A protein surface built largely from β-strands poses a mixed chemical problem. Backbone groups on an exposed strand need hydrogen-bond partners, while the side chains nearby range from oily to charged, and a binder has to accommodate them all at once. The target here is a lipid/polyisoprenoid-binding YceI-like domain-containing protein from Shewanella, possibly just one domain of it. The structures are computed, so every effect on binding is a prediction, not a measurement.

Target sequence: MSSRYKTLSTALLVSFLSLFVPSTATAHLMVAQHGTLNIVNNDVFMVLSLPLSAFEGLDTNLDGEVSMIEFNHQRAGIIQTIRQQISLMDQDGKRELQGLIMSPQLYDGHHGSEGLPQLTVMGKFTLQGIKGTLDFHLGLYGSSPEEQQMQITVTSGTKKQQVELTALSPKMSILL

Starting minibinder: MSSDDEEFEKVLKKLAGKSKRGAKLLKFLSSAKSVVVVQDEDVDLEELLQRIIDNIIDFLVVAE

Structure prediction before any mutation:
Amino acid sequence: MSSRYKTLSTALLVSFLSLFVPSTATAHLMVAQHGTLNIVNNDVFMVLSLPLSAFEGLDTNLDGEVSMIEFNHQRAGIIQTIRQQISLMDQDGKRELQGLIMSPQLYDGHHGSEGLPQLTVMGKFTLQGIKGTLDFHLGLYGSSPEEQQMQITVTSGTKKQQVELTALSPKMSILL
Amino acid sequence: MSSDDEEFEKVLKKLAGKSKRGAKLLKFLSSAKSVVVVQDEDVDLEELLQRIIDNIIDFLVVAE
């Protein structure tokens, strides 16, 4: 058989390797400074990636990480801050954040430059009604320029809305 | 380990066994040095985690 068949086989192998090497092989961290609200009936499910620098008293160690001891030491204050600075209002008032789950995303010194230190926050709100407007408020922004904004995606069935919140404009309206 | 932490871990492992998205959430939370769960008796933890898995997890990407 001619050398053309060997060249073709080599080209396919190279293309196959290229498909496995680029962007999908590297850290695809949780999207920093982003959040999602998913509305299902009268429940609103939330996941946020918040800047750790927004929380007073959380210092990094020598490697740019927050130690588990320090995080656990501050956990009551962090919980209180989250409940104070993240709110969902319906026409009957503030809904309570329920089922709070928190997970700091820390990198060691070899990986500290790959992303911003973040706190993942999960939970839900229960609405009093399924009509009207919700007001979502997020008051937690970090110390660096990259941490002055949050991208919020709201989903309800096939509907999708995306809004940027900032320290100067920390509230968005969601039409149910 | 407290009973709340044991329940969370048990539920999370159960959901991880059911789907690739659940396994991604388990891997993501397992990469953290600490996970704090504030249990709420009015919240079904399995339903909460299942909703995150089904509808939100694609925004939670874990480094390999």

The 64-residue binder has three helices and a short strand that pairs with target L100 and M102. Substitutions always refer to the binder. Each mutant is made from, and compared with, the incumbent, the best design so far.

## Mutant 1: around the strand

S34H, V36F, V37N and L48S together are predicted to diminish binding sharply. In the starting design, binder S34 and V36 lie against target F71, V37 against target I101, and L48 against target F45. The mutant has no reliable modeled pose, so crowding at the strand and lost hydrophobic surface are only guesses at the cause.

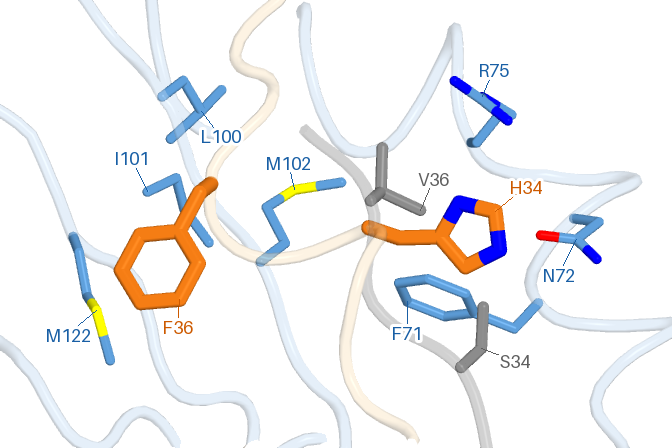
V36F and S34H overlaid on the earlier pose near target F71, R75 and M102, with old side chains gray, new ones orange and target residues blue. Each close-up shows one of several predicted models, with close polar atoms joined by dashes; only those that persist from model to model count as bonds in the text.

## Mutant 2: a hydroxyl and an imidazole

V36T with F59H is expected to enhance affinity. Threonine keeps valine's branched shape and the backbone pairing with target M102, and adds a hydrogen bond to target R75, plausibly the source of the gain. On the third helix, H59 only grazes target T36, where phenylalanine had packed. This becomes the incumbent.

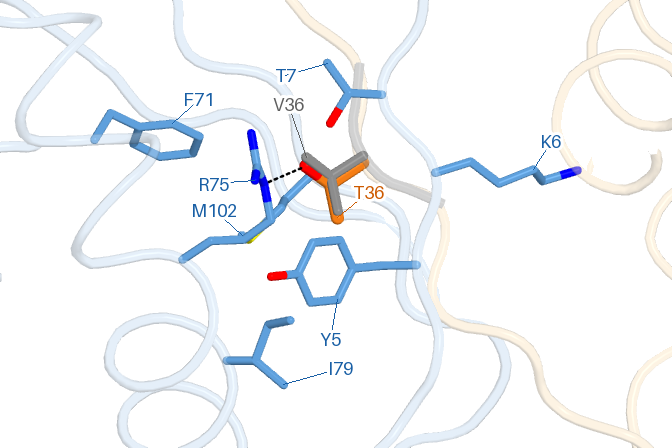
V36T near target R75 and M102, with the old binder overlaid on the new pose.

## Mutant 3: positions 40 and 49

With D40F and L49A, predicted binding is much weaker. The loop phenylalanine trades aspartate's hydrogen bond to the target G99 backbone for packing on target I79, R83 and L100, while A49 loses a faint touch on target I101. The binder shifts and its T36 loses the hydrogen bond to target R75, which may outweigh the new packing.

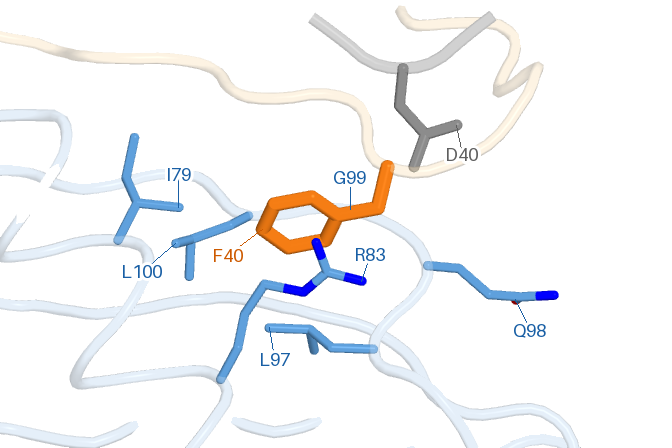
D40F near target I79, R83 and L100, with the old binder overlaid on the new pose.

## Mutant 4: positions 33 and 56

K33Y plus I56L leaves predicted binding about the same. The loop tyrosine keeps target M68 and adds L106, while leucine covers much the same target patch as isoleucine, including F45 and V47. The swaps seem tolerated, but neither is kept.

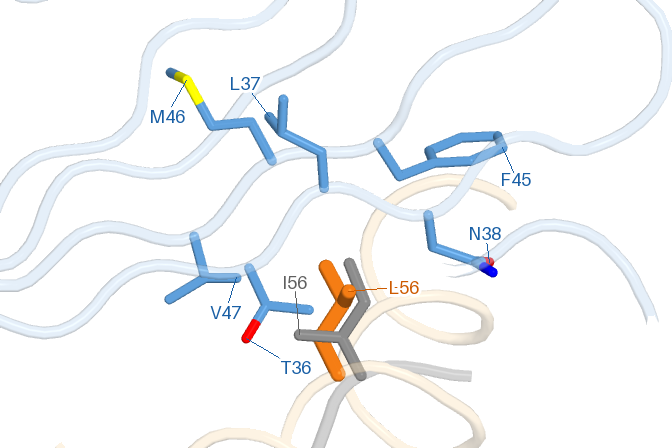
I56L beside target T36, N38, F45 and V47.

## Mutant 5: positions 32 and 51

The predicted effect of A32L and R51Y is strongly negative. In the loop, leucine presses on target S103 and Q105, which alanine only brushed. Tyrosine keeps target F45 but loses V40. Binder F28 also leaves target Q105, so the larger loop residue may be displacing a neighbor.

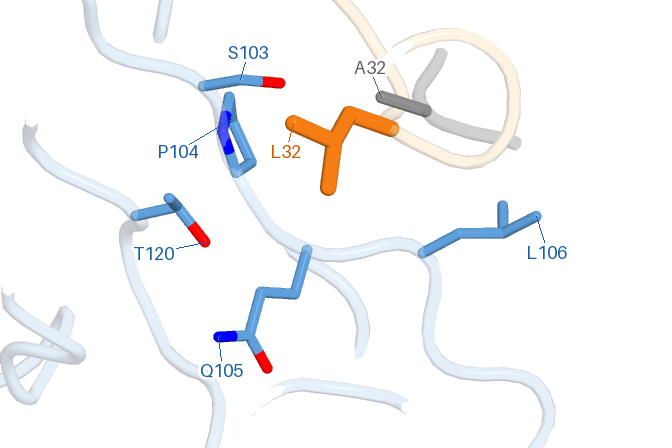
A32L beside target S103, P104 and Q105.

## Mutant 6: the second helix and the tail

A mutant carrying F28L, S30G, S31M and A63E is far less likely to bind, by the model. Binder F28 had packed on target L29, M30, Q105 and T120; leucine hardly reaches that surface. Positions 30 and 31 remain out of contact, and E63 gains a backbone hydrogen bond to target L29. The missing ring is a likely culprit, though glycine could also loosen the helix.

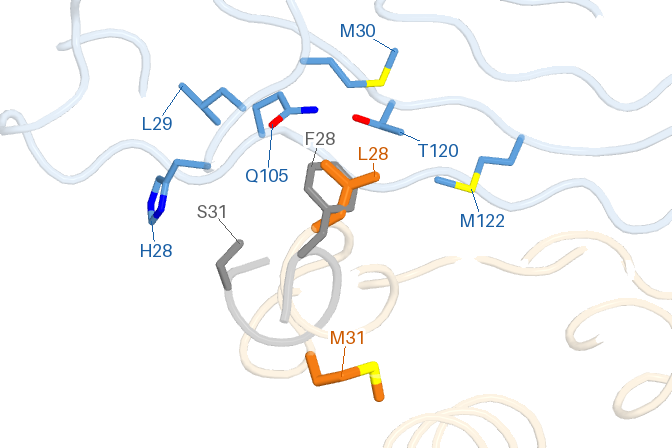
F28L and S31M, with target M30, Q105 and T120.

## Mutant 7: along the third helix

L45G and L49F are expected to reduce affinity. Both leucines lightly touched target I101. Phenylalanine now packs on target G99 and I101, but glycine contacts nothing, and binder V43 loses its hold on target Q98, G99 and K124. The new packing apparently fails to compensate.

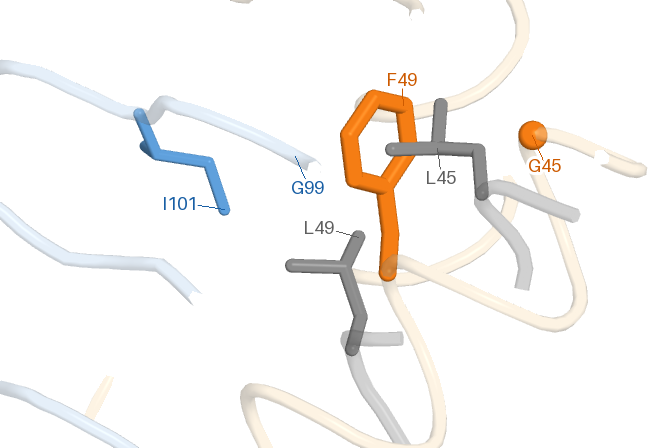
L49F and L45G near target G99 and I101, with the old binder overlaid on the new pose.

## Mutant 8: four helical positions

Predicted binding is far weaker with L48F, R51P, N55A and V62A. F48 adds target I101 to leucine's contacts, but A55 largely lets go of target N38, and A62 loses a slight contact with target L29. P51 still meets target F45, yet proline lacks the backbone NH that a helix needs and may distort this one.

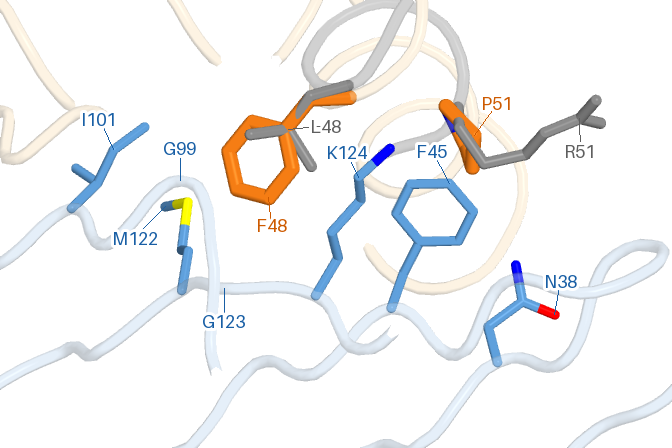
L48F and R51P near target F45, I101 and K124.

## Mutant 9: positions 30 and 35

S30W with V35L is predicted to diminish binding. Tryptophan, like serine, finds no steady partner. On the strand, leucine packs against target S103, while binder S34 loses its backbone hydrogen bond to that residue. Leucine suits strands less well than valine, which could contribute.

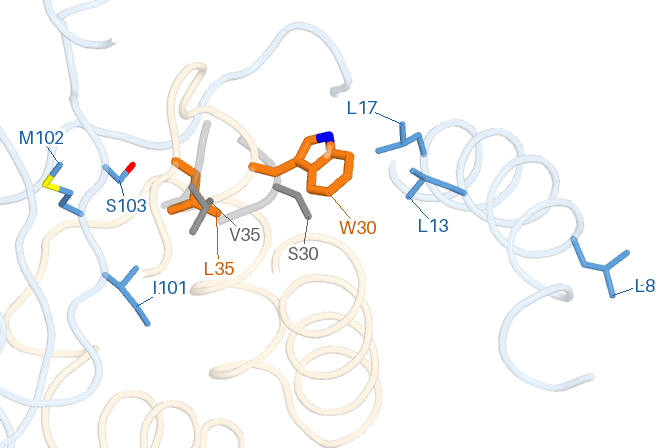
V35L and S30W, with target I101, M102 and S103.

## Mutant 10: two rings

For F28H and I56F, the predicted effect is negative. Histidine keeps much of phenylalanine's packing and hydrogen bonds to target Q105 and T120. F56 retains isoleucine's partners and adds target L37 and M46. These richer contacts don't explain the loss, though burying a polar ring does carry a cost in shed water.

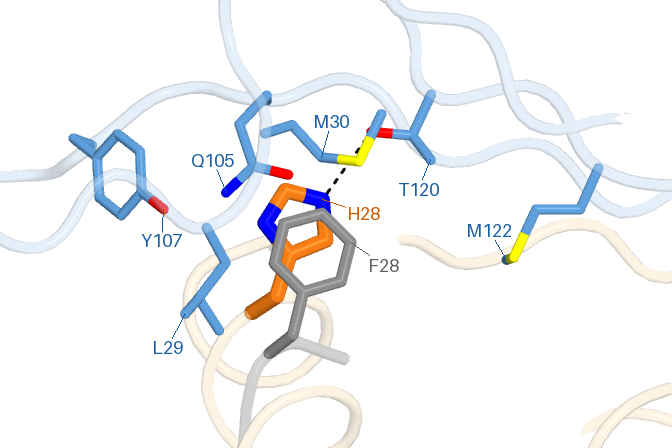
F28H beside target M30, Q105 and T120.

## Mutant 11: strand and helix together

V38I, L48F, R51G and D58I are predicted to boost binding. I38 keeps valine's backbone pairing with target L100 and offers more hydrocarbon against I79 and L100. F48 exchanges target F45 for I101 while keeping G99, G123 and K124. G51 gives up most of arginine's packing, and I58 reaches target L29, where aspartate touched nothing.

A better hydrophobic fit may be responsible, but no substitution is isolated. L48F also appears in mutant 8, so context evidently matters. All four carry forward in the new incumbent.

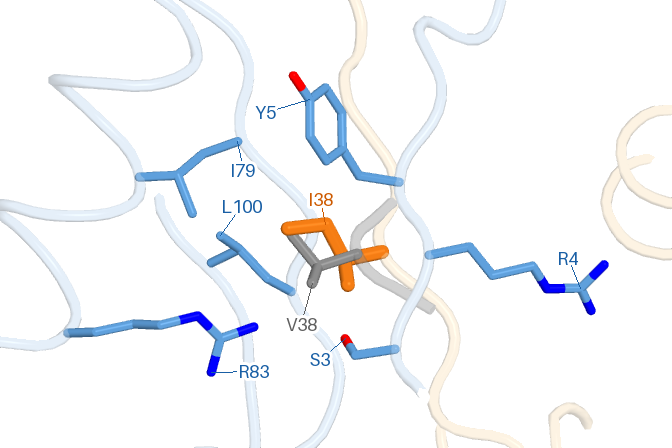
V38I beside target Y5, I79 and L100.

## Mutant 12: positions 4 and 30

D4P and S30R make no appreciable difference to predicted binding. Proline exchanges a salt bridge with target R4 for packing on target L13, and arginine just skims target L19. The salt bridge appears replaceable, and the incumbent stays.

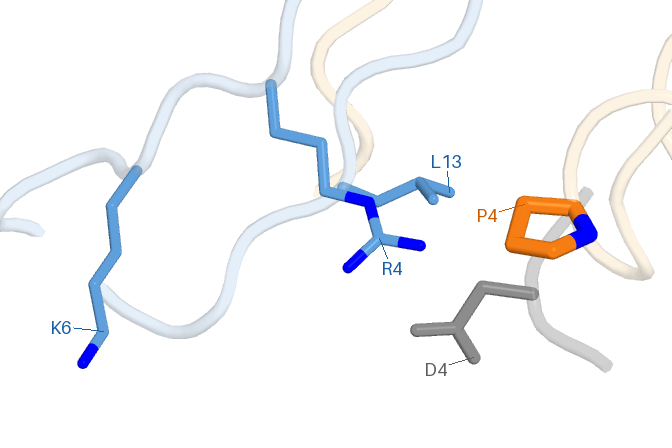
D4P near target R4, K6 and L13.

## Mutant 13: positions 52 and 63

I52R and A63L are expected to reduce affinity severely. Binder I52 had nestled against target V47, M122 and G123, whereas A63 scarcely met target T24. The mutant yields no dependable pose, but a charge forced into that nonpolar patch is the more plausible cause.

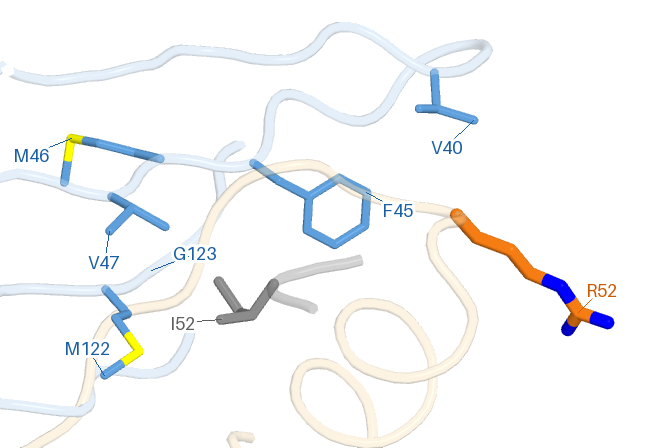
I52R overlaid on the earlier pose near target V47, M122 and G123.

## Mutant 14: across three segments

F8M, V35N, I38E and I52V make the design much less likely to bind, by the model. M8 keeps target I101, and N35 swaps packing on target L8 for a hydrogen bond to S103. E38 forms a salt bridge with target R83 but abandons packing on I79 and L100, while V52 retains only target M122. The polar gains seem a poor exchange for the lost hydrophobic contact.

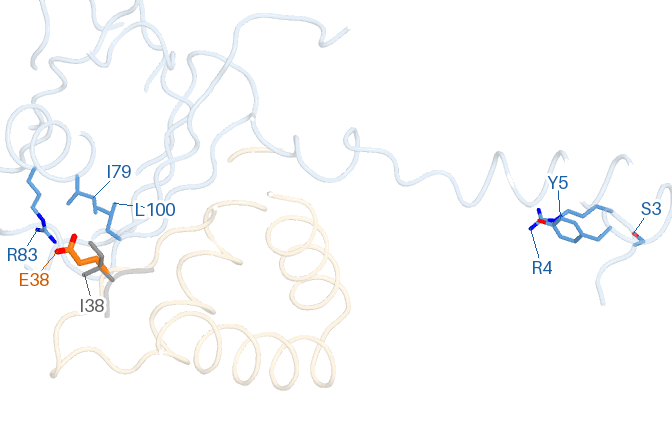
I38E near target I79, R83 and L100.

## Mutant 15: the loops and first helix

Predicted binding is much weaker after D5K, K33I, S34A and V43L. K5 loses aspartate's salt bridge with target K6 and puts a like charge in its place. I33 and A34 both release target M68, A34 also loses hydrogen bonds to target R75 and S103, and L43 loosens from target Q98 and K124. The damage may be cumulative.

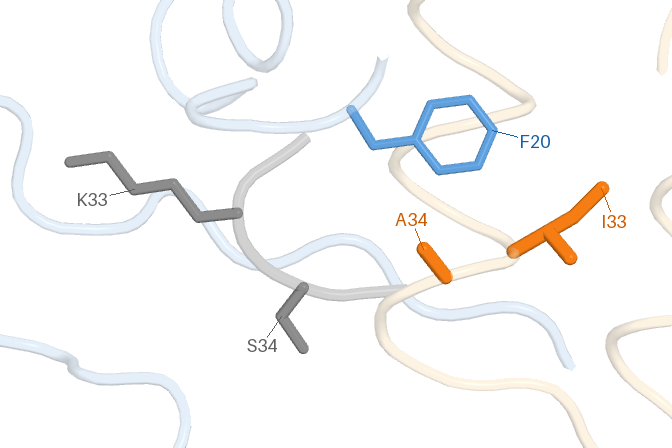
S34A and K33I with target F20, the old binder overlaid on the new pose.

## Mutant 16: positions 2, 28, 55 and 60

S2Q, F28N, N55W and L60H have a strongly negative predicted effect. Position 2 stays out of contact, N28 keeps only target L29, and H60 loses target A27. In the incumbent, N55 hydrogen bonds to the backbone of target T36 and F45. Tryptophan packs broadly and still bonds to T36 but loses those backbone links, probably because it lacks asparagine's compact donor and acceptor pair.

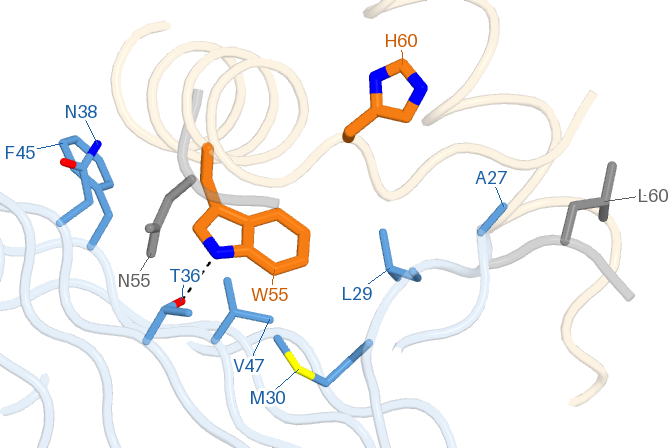
N55W and L60H near target A27, T36 and F45.

## Mutant 17: positions 54 and 58

With D54Q and I58H, expected affinity is essentially unchanged. Position 54 has no steady partner either way, and histidine gives up packing on target L29 for a glancing contact with T155. Isoleucine at 58 thus looks dispensable, though the incumbent is retained.

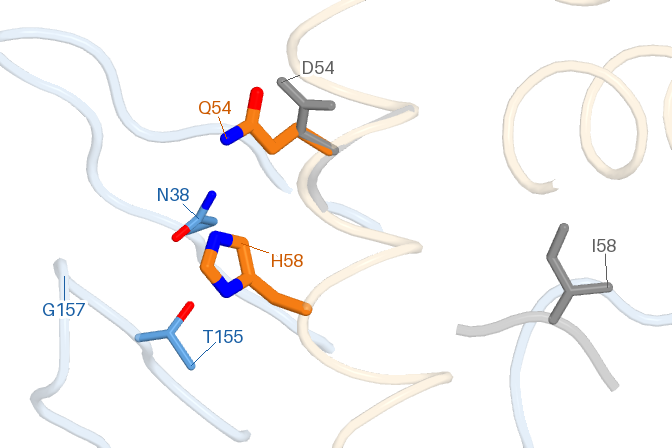
I58H and D54Q near target N38 and T155, with the old binder overlaid on the new pose.

## Mutant 18: positions 47 and 56

E47D with I56F is more likely to bind, by the model. Aspartate, like glutamate, only grazes target F45. Position 56 moves from target L29 and V47 to M30 and M122, whose flexible methionine side chains suit an aromatic ring. I56F lost in mutant 10, but there it came with F28H on an earlier incumbent. Here binder F28 remains and gains target M30, so the rings may cooperate. Both substitutions are kept.

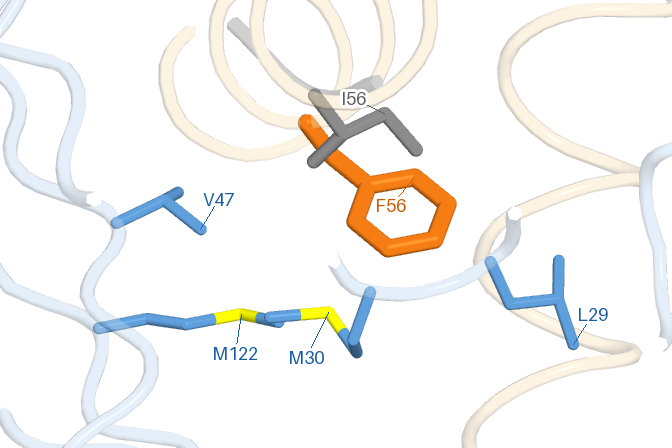
I56F beside target M30 and M122.

## Mutant 19: the loop before the strand

K33P and S34G are predicted to have little effect on binding. Proline keeps target M68 but loses a backbone hydrogen bond to target T10. Glycine gives up serine's packing and its bond to target S103, while its backbone bonds to target R75. The changes may offset each other, and neither is adopted.

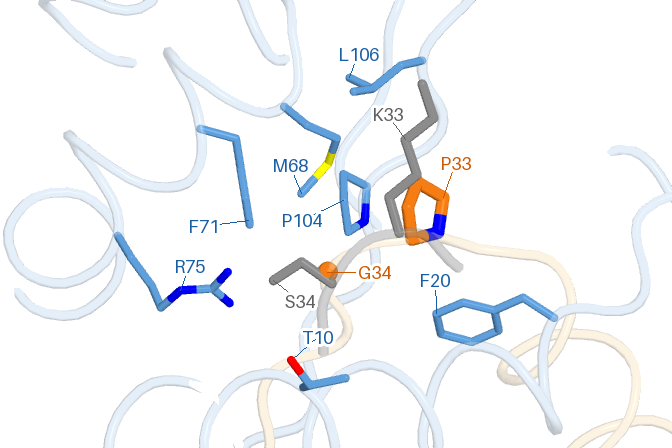
S34G and K33P near target T10, M68 and R75.

## What this target wants

The best design is mutant 18, which carries V36T, V38I, E47D, L48F, R51G, I56F, D58I and F59H. Its predicted binding is far stronger than the starting design's, and its interface is modeled with confidence.

Final sequence: MSSDDEEFEKVLKKLAGKSKRGAKLLKFLSSAKSVTVIQDEDVDLEDFLQGIIDNFIIHLVVAE

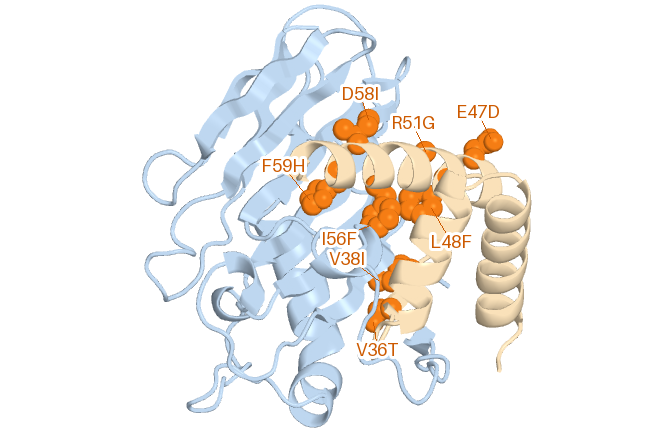
The final complex, with the target pale blue, the binder pale orange and side chains that differ from the start as orange spheres.

The predictions favor a binder strand paired with target L100 and M102, with a small hydroxyl-bearing residue at 36 for target R75 and a branched hydrophobe at 38 for target I79 and L100. On the helices, they favor phenylalanine at 28 by target M30 and Q105, at 48 by target I101 and G123, and at 56 between target M30 and M122. Isoleucine at 52 fills the patch by target M122, while asparagine at 55 satisfies the backbone of target T36 and F45. Binder positions 4, 33, 54 and 58 appear more forgiving.

The same predictions argue against charges at 38 or 52, smaller or polar residues at 28, replacing N55, and proline within the third helix. Because the substitutions came in groups, each preference is an inference. Across the series, added bulk or a new polar bond tends to fare poorly in the model when it costs packing or hydrogen bonds already in place.